User: The target is the COX assembly mitochondrial protein of Cyanidiococcus yangmingshanensis.

Target sequence: MATGAPAPDSELDPELDPELTNLAELQVIERMRKAAFAKCEEQVQAYVACTRERTVSVIWACRSLLHSLNECVRQYTGAEDHRLHRIEYAKDHPSAVKSWNRASEPQTRP

Starting binder: DESEEKKREIRKIVAQIAEAAEELVQALKKAKDDDDDDEEDEEIEIIADLILFMIKQLKKIMASGPLSEEDLIEALKFLLIIVLLLFLALDQ

Predicted structure:
């Protein structure tokens, strides 16, 4: 049987990765970063709490909390997160998809 | 009465500065997207997102009903931190 039906292969195949237009890629990155930032709300609140006690010294006194927030955001902006956000975007915007690629092609070296 | 008029003027000025800061942050993020091969750009993106978060908090303070003097002082503190973070981001 041919599998010409809508997208069950792309939803079930973790190796598929849509190639999007350049504008769509910018939107995906923004959505991914926004979602990651929202998941790091505890670190944001810790930074804000640190700033409440300070004014001018905030730049250096709260800097470790800024780095902790950056590390938290990096947890949610990895290659797999980026791929999942591309897939979700492609489902919402099929016209933005240039092609569906396979990530399972052999990667030998950077 | 004069105190209320001053509070309205401060509210207007704070709102204008908050909008200007938001526009500057959006321009900064757009400019950094064009040059995306620098690790400092990653830190600048976090700073920009923090500024946008703090602008949202500032807008909540300014939009809440009666403005006490404590609310205005807190709003001015957020503004100061926003400005300092903008300097940090632009100095990169």

Expert: All structures and effects on binding here are a model's predictions, not measured results.

User: Does the binder bind the target better with F53->Y?

Expert: Yes, it is predicted to bind better. The starting binder has no reliable placement on the target, whereas Y53, in binder helix 2, rests against target F37 and V44 and hydrogen-bonds to Q45. The added hydroxyl may help position the ring on this hydrophobic patch. This mutant becomes the best design so far.

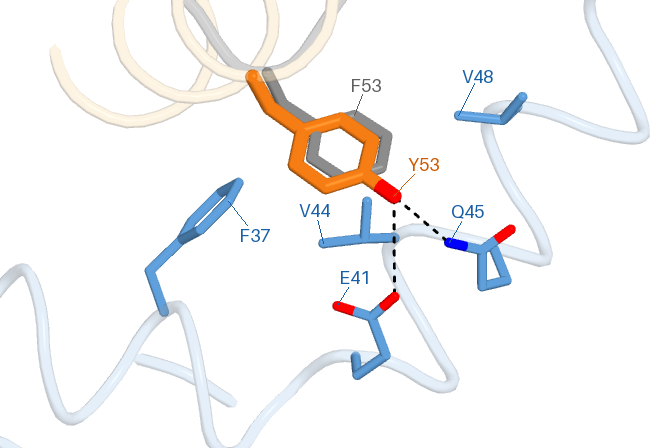
F53->Y, with the old side chain gray, the new one orange, and target F37, E41, V44, Q45 and V48 blue. In every panel, a dashed line is a polar contact in that particular model; a bond that most other predictions lack is treated as absent in the text.

User: Is binding enhanced by Y53->S?

Expert: No, predicted binding is greatly diminished. The binder no longer docks convincingly, probably because serine is too small to replace the ring against target F37 and V44. A hydroxyl alone appears insufficient, and Y53 stays.

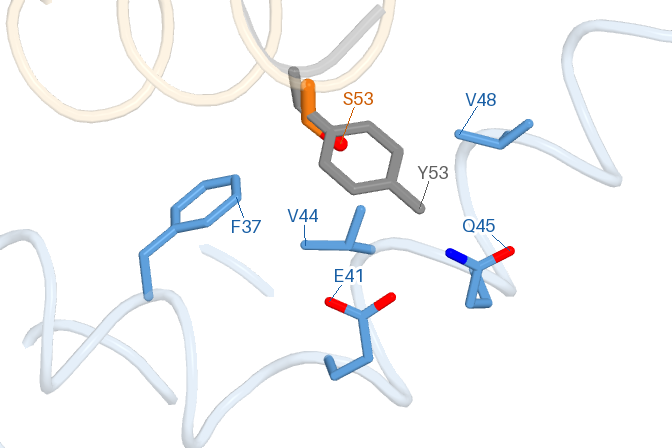
Y53->S beside target F37, V44 and Q45.

User: Is L50->N + I81->Y bad news for binding?

Expert: Yes, the prediction is very bad news. Binder L50 in helix 2 lies against target F37, Y47 and L69, and binder I81 in helix 3 against target T51. The mutant has no dependable pose. A polar amide in a hydrophobic patch or a bulky ring in a snug site could be responsible, but this pair cannot separate them. Neither is kept.

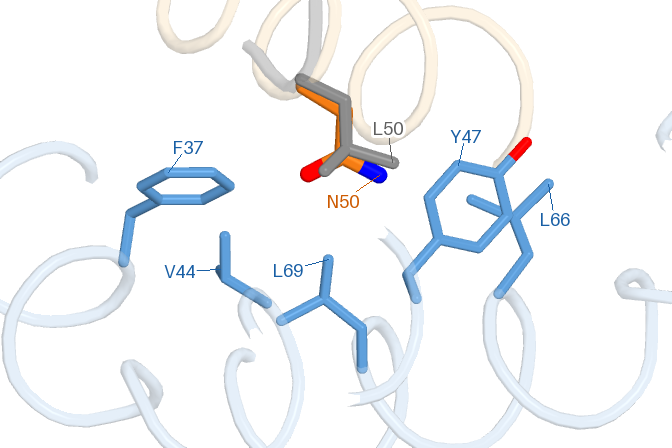
L50->N, overlaid on the earlier design's pose, near target F37, Y47 and L69.

User: Is binding diminished in the E42->Q mutant?

Expert: No, it is predicted to be about the same. Binder E42 in helix 2 forms a salt bridge with target R74, while neutral glutamine only grazes target N70, R74 and T77. The bridge seems dispensable, but with nothing gained, E42 stays.

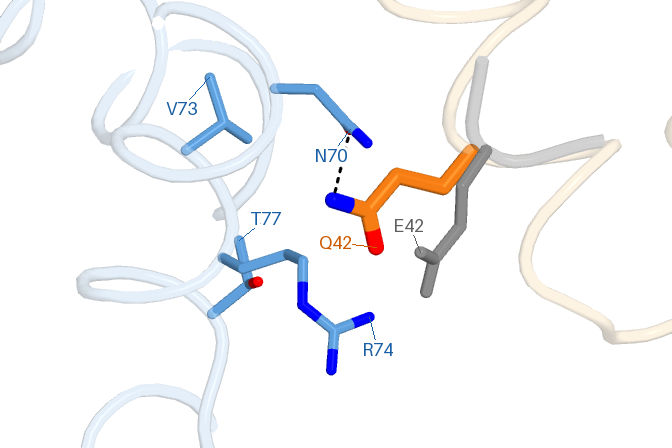
E42->Q near target N70, R74 and T77.

User: Briefly: E45->A and binding?

Expert: No appreciable predicted effect. Alanine in helix 2 touches target R33, as glutamate does. Elsewhere, binder Y53 gains contact with target V48 and binder E42 loses its bridge to target R74. The mutation is not kept.

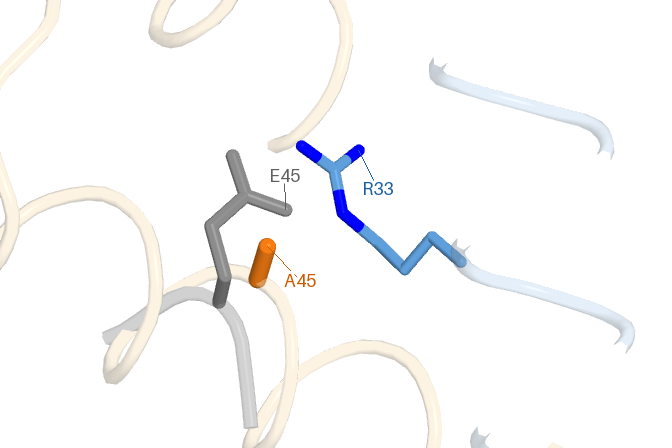
E45->A beside target R33.

User: Classify the effect of E45->L on binding as increased, decreased or unchanged.

Expert: Increased, in the prediction. Leucine also lies against target R33, which gains a salt bridge with binder D33. The changes at binder Y53 and E42 match those seen with alanine. Since alanine removes the same charge without benefit, leucine's larger nonpolar surface may better cover the arginine's hydrocarbon stem. L45 is carried forward.

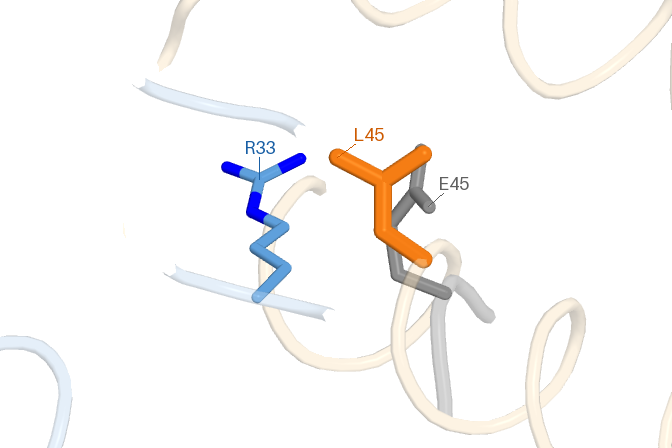
E45->L beside target R33.

User: Does the binder bind better with D33->T?

Expert: No, modelled binding is about the same. Binder D33 in helix 1 bridges to target R33 but also sits near the like charge of target E30. Threonine has neither interaction and just brushes target L26, so the lost attraction and relieved repulsion may cancel. D33 stays.

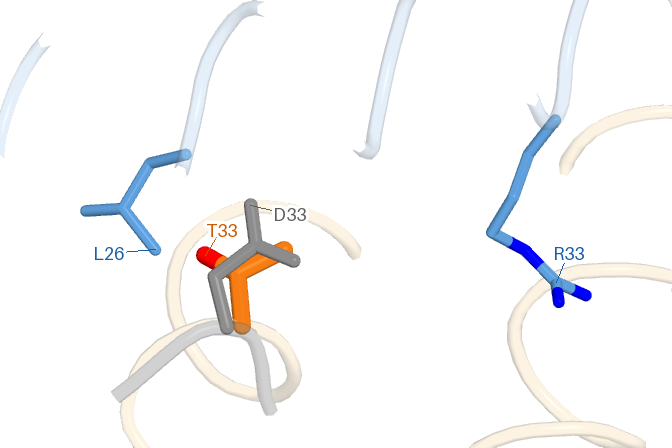
D33->T near target L26 and R33.

User: Is binding enhanced by F78->Y?

Expert: No, it is computed to be essentially unaltered. Either ring at this helix 3 position rests on target V48. Binder E42 regains its bridge to target R74 and binder M54 meets target Y47, without a net benefit. F78 stays.

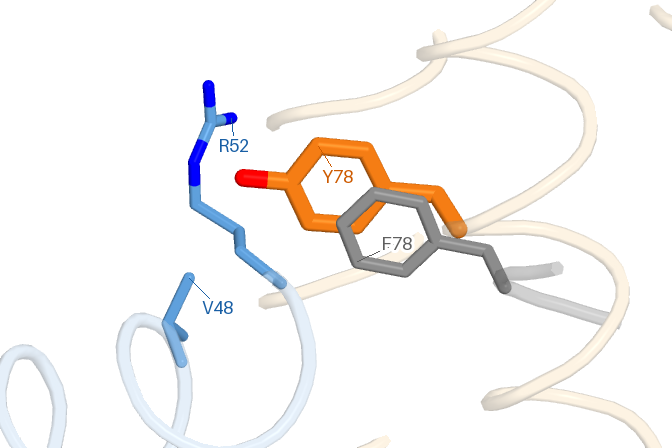
F78->Y near target V48 and R52.

User: Is I81->Y on its own bad news for binding?

Expert: Yes, predicted binding is worse. In the best design so far, I81 fits against target T51 and V58; with tyrosine, the binder's placement becomes uncertain. The site probably suits a compact aliphatic side chain better than a large ring. This mutation may thus have contributed to the earlier double mutant's decline, though that does not clear L50->N. I81 stays.

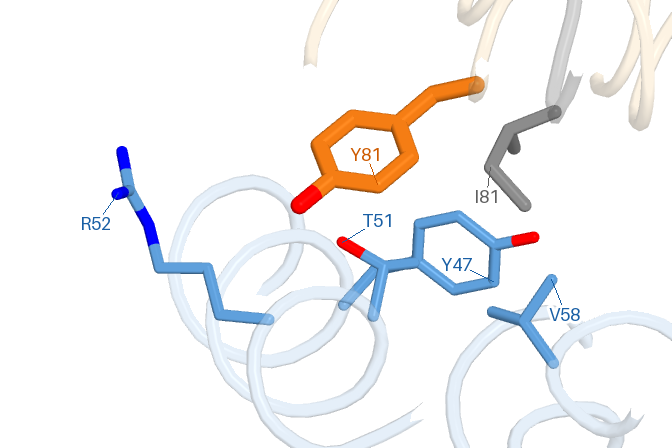
I81->Y among target Y47, T51, R52 and V58.

User: Is binding diminished in the L50->M + Y53->N mutant?

Expert: Yes, sharply, according to the prediction. Binder L50 contacts target F37, Y47 and L69, while binder Y53 covers target F37, V44 and V48 and hydrogen-bonds to Q45. Replacing both leaves no credible docking. Losing the ring would fit the serine result, but methionine's share is unknown. Both mutations are dropped.

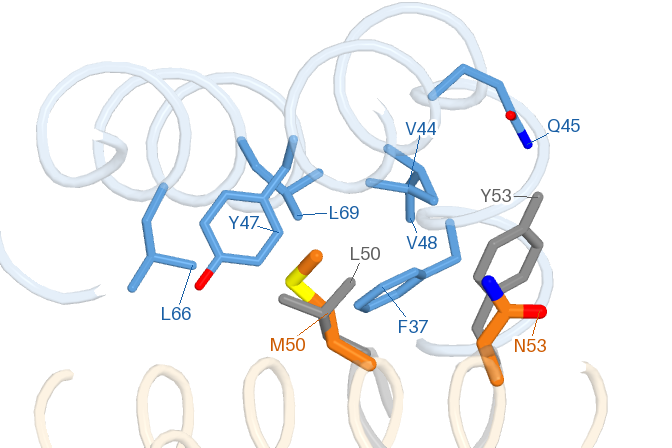
L50->M + Y53->N facing target F37, V44, Q45, Y47 and L69.

User: Briefly: V25->A and binding?

Expert: Essentially no effect is expected. Neither side chain at this helix 1 position makes lasting contact with the target. Elsewhere, a bridge from binder E42 to target R74 appears and the one from binder D33 to target R33 disappears. V25 stays.

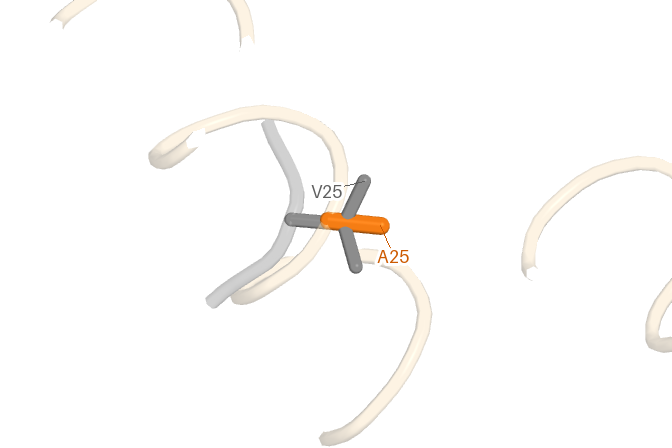
V25->A, with no target residue close enough to draw.

User: Classify the effect of L85->I on binding.

Expert: Predicted binding is decreased. Both isomers touch target Y47 from helix 3, but binder Y53 loses target V48, even as binder K77 gains a hydrogen bond to the backbone of target R52. Isoleucine branches closer to the backbone and may shift the fit, though the contacts do not settle the cause. L85 stays.

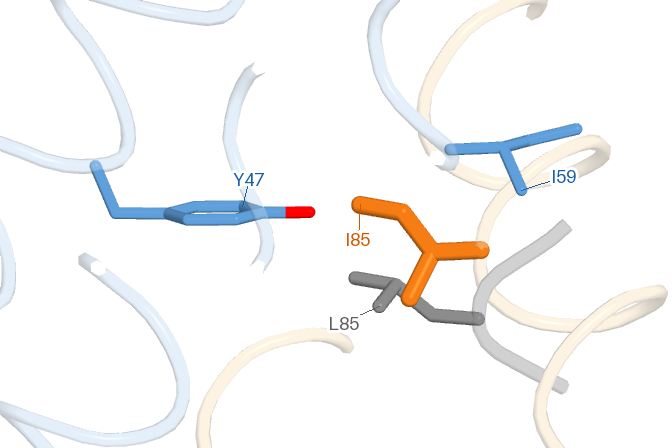
L85->I near target Y47 and I59.

User: Does the binder bind better with K77->H?

Expert: Yes, it is predicted to bind far better. Lysine in helix 3 only skims target R52, whereas histidine lies against it and hydrogen-bonds to the backbone of target T51 and R54. A rigid ring that can donate and accept hydrogen bonds plausibly suits this junction of helix and loop better than a flexible lysine. Binder E42 also regains its bridge to target R74, while binder L84 loses target I59. H77 joins the best design so far.

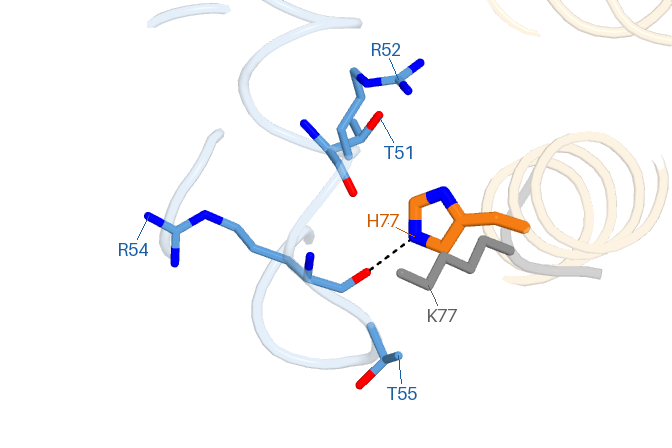
K77->H beside target T51, R52, R54 and T55.

User: Is binding enhanced by E42->Q now that H77 is present?

Expert: No, it is again essentially unaltered in the model. The salt bridge to target R74 gives way to a hydrogen bond with target N70, apparently an even trade between polar contacts. E42 stays.

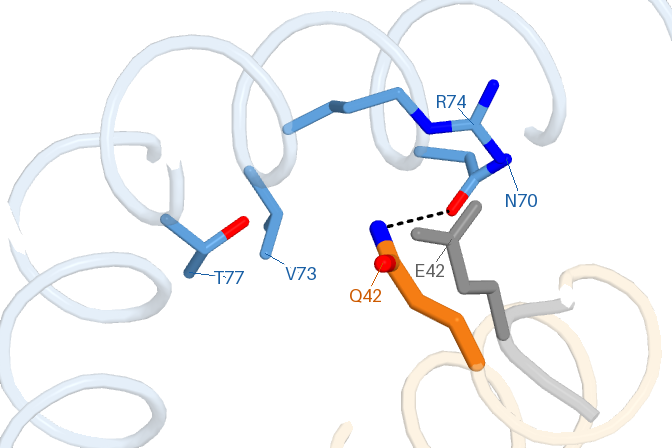
E42->Q beside target N70, V73, R74 and T77.

User: Is E42->D + E43->Y bad news for binding?

Expert: No, the prediction is neither good nor bad. In helix 2, binder position 42 switches its salt bridge from target R74 to R33, adding a backbone hydrogen bond there. Binder position 43 trades a bridge with target R63 for packing against L66 and N70. The separate effects are unknown, and neither mutation is kept.

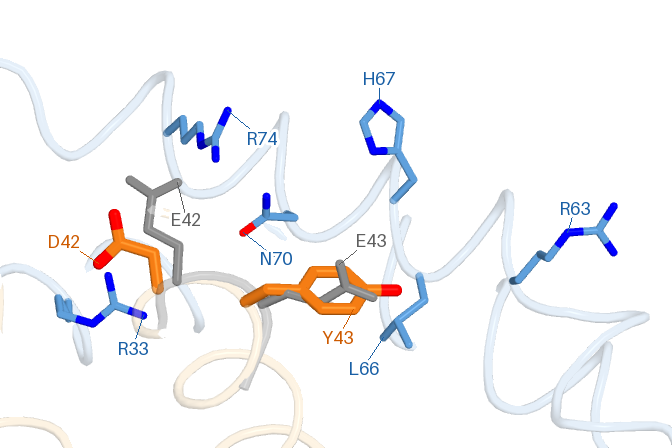
E42->D + E43->Y among target R33, R63, L66, N70 and R74.

User: Is binding diminished in the L84->I mutant?

Expert: No, it is expected to stay about level. Isoleucine in helix 3 keeps leucine's contact with target T55 and adds I59, while binder E43 meets target L66. The extra contacts bring no evident advantage, so L84 stays.

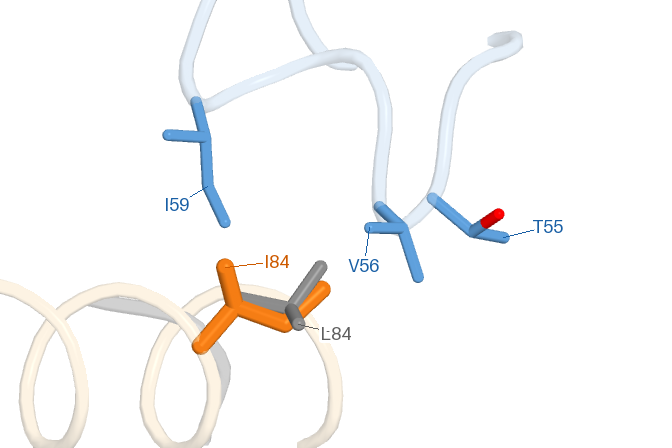
L84->I near target T55, V56 and I59.

User: Briefly: D33->Y + I47->L and binding?

Expert: The pair improves predicted binding. Binder D33 has no persistent target contact by now, but tyrosine leans on target I29 and hydrogen-bonds to E30, an acid that aspartate would repel. In helix 2, L47 touches target L66 more lightly than I47 does. Binder E43 also settles against target N70 and R74, forming a salt bridge with the latter. The tyrosine's chemistry looks suitable, but neither mutation is tested alone, so the credit belongs to the pair. Both are carried forward.

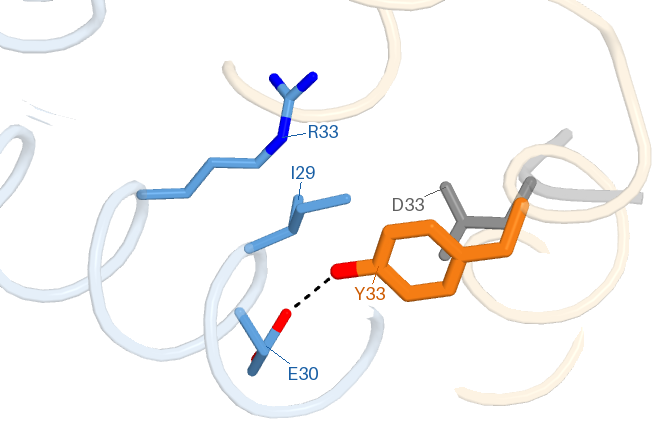
D33->Y beside target I29, E30 and R33.

User: Classify the effect of I46->T on binding.

Expert: Roughly unchanged, as modelled. Binder I46 in helix 2 contacts target L69, N70 and V73. Threonine gives up V73 but hydrogen-bonds to target R33 and N70, and binder E42 gains a backbone hydrogen bond with target R33. Meanwhile, binder Y33 loses its bond to target E30 and binder E43 leaves target R74. Gains and losses may balance, and I46 stays.

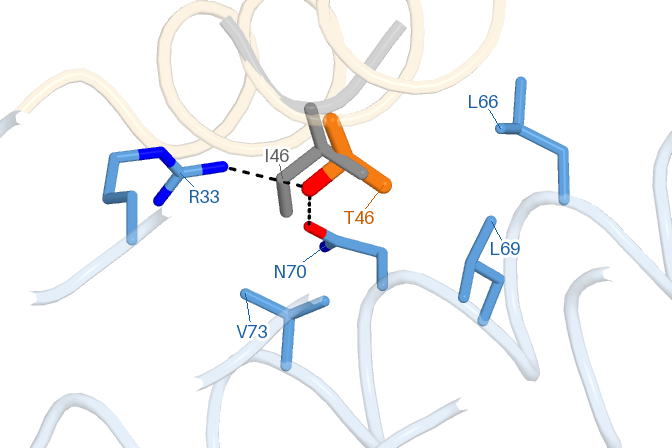
I46->T among target R33, L69, N70 and V73.

User: Does the binder bind better with E39->D + E43->Y?

Expert: No, it is predicted to bind worse. Both helix 2 glutamates lie against target R74 and form salt bridges with it. The shorter D39 holds no steady contact, and Y43 rests on target L66 instead. Losing both bridges is a plausible cause, although the blame cannot be divided. Neither mutation is kept.

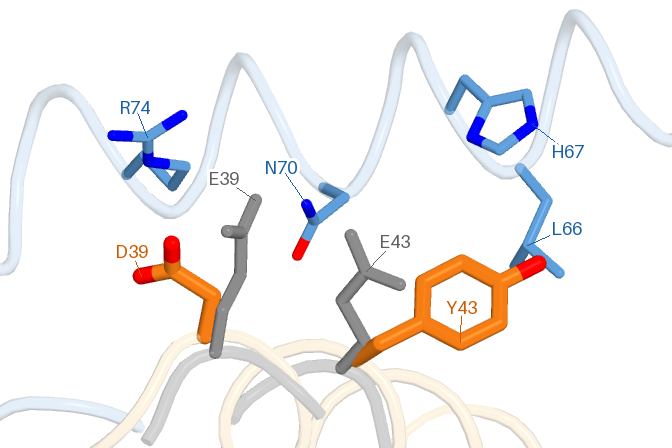
E39->D + E43->Y near target L66, H67, N70 and R74.

User: Which design is best overall, and what does this target want from a binder?

Expert: The best carries D33->Y + E45->L + I47->L + F53->Y + K77->H. It is predicted to bind far better than the start, with a confidently modelled interface.

Final binder: DESEEKKREIRKIVAQIAEAAEELVQALKKAKYDDDDDEEDEEILILADLILYMIKQLKKIMASGPLSEEDLIEALHFLLIIVLLLFLALDQ

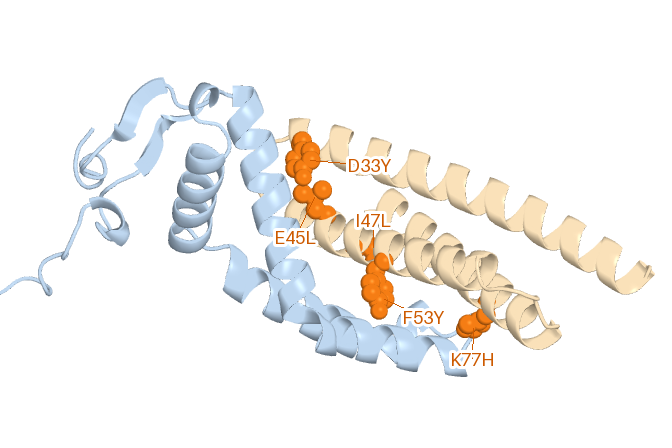
The final complex, with the target pale blue, the binder pale orange and side chains that differ from the start as orange spheres.

The predictions favor a hydrophobic center on binder helix 2: tyrosine at 53 over target F37, V44 and V48, alongside leucine at 50 against target F37, Y47 and L69. At binder position 45, leucine suits target R33 better than glutamate or alanine.

On helix 3, they favor histidine at 77 to hydrogen-bond with the backbone of target T51 and R54. Aliphatic shape seems to matter nearby, with isoleucine preferred at 81 against target T51 and V58, and leucine at 85 against target Y47.

Around this center, the favored design places glutamates 39, 42 and 43 by target R74, and Y33, supported only together with L47, by target I29 and E30. Binder positions 25, 42, 46, 78 and 84 tolerate the substitutions tried.

The predictions argue against serine at binder position 53, tyrosine at 81 and isoleucine at 85. On the evidence of paired mutations only, they also discourage replacing binder L50 or pulling E39 and E43 away from target R74 together.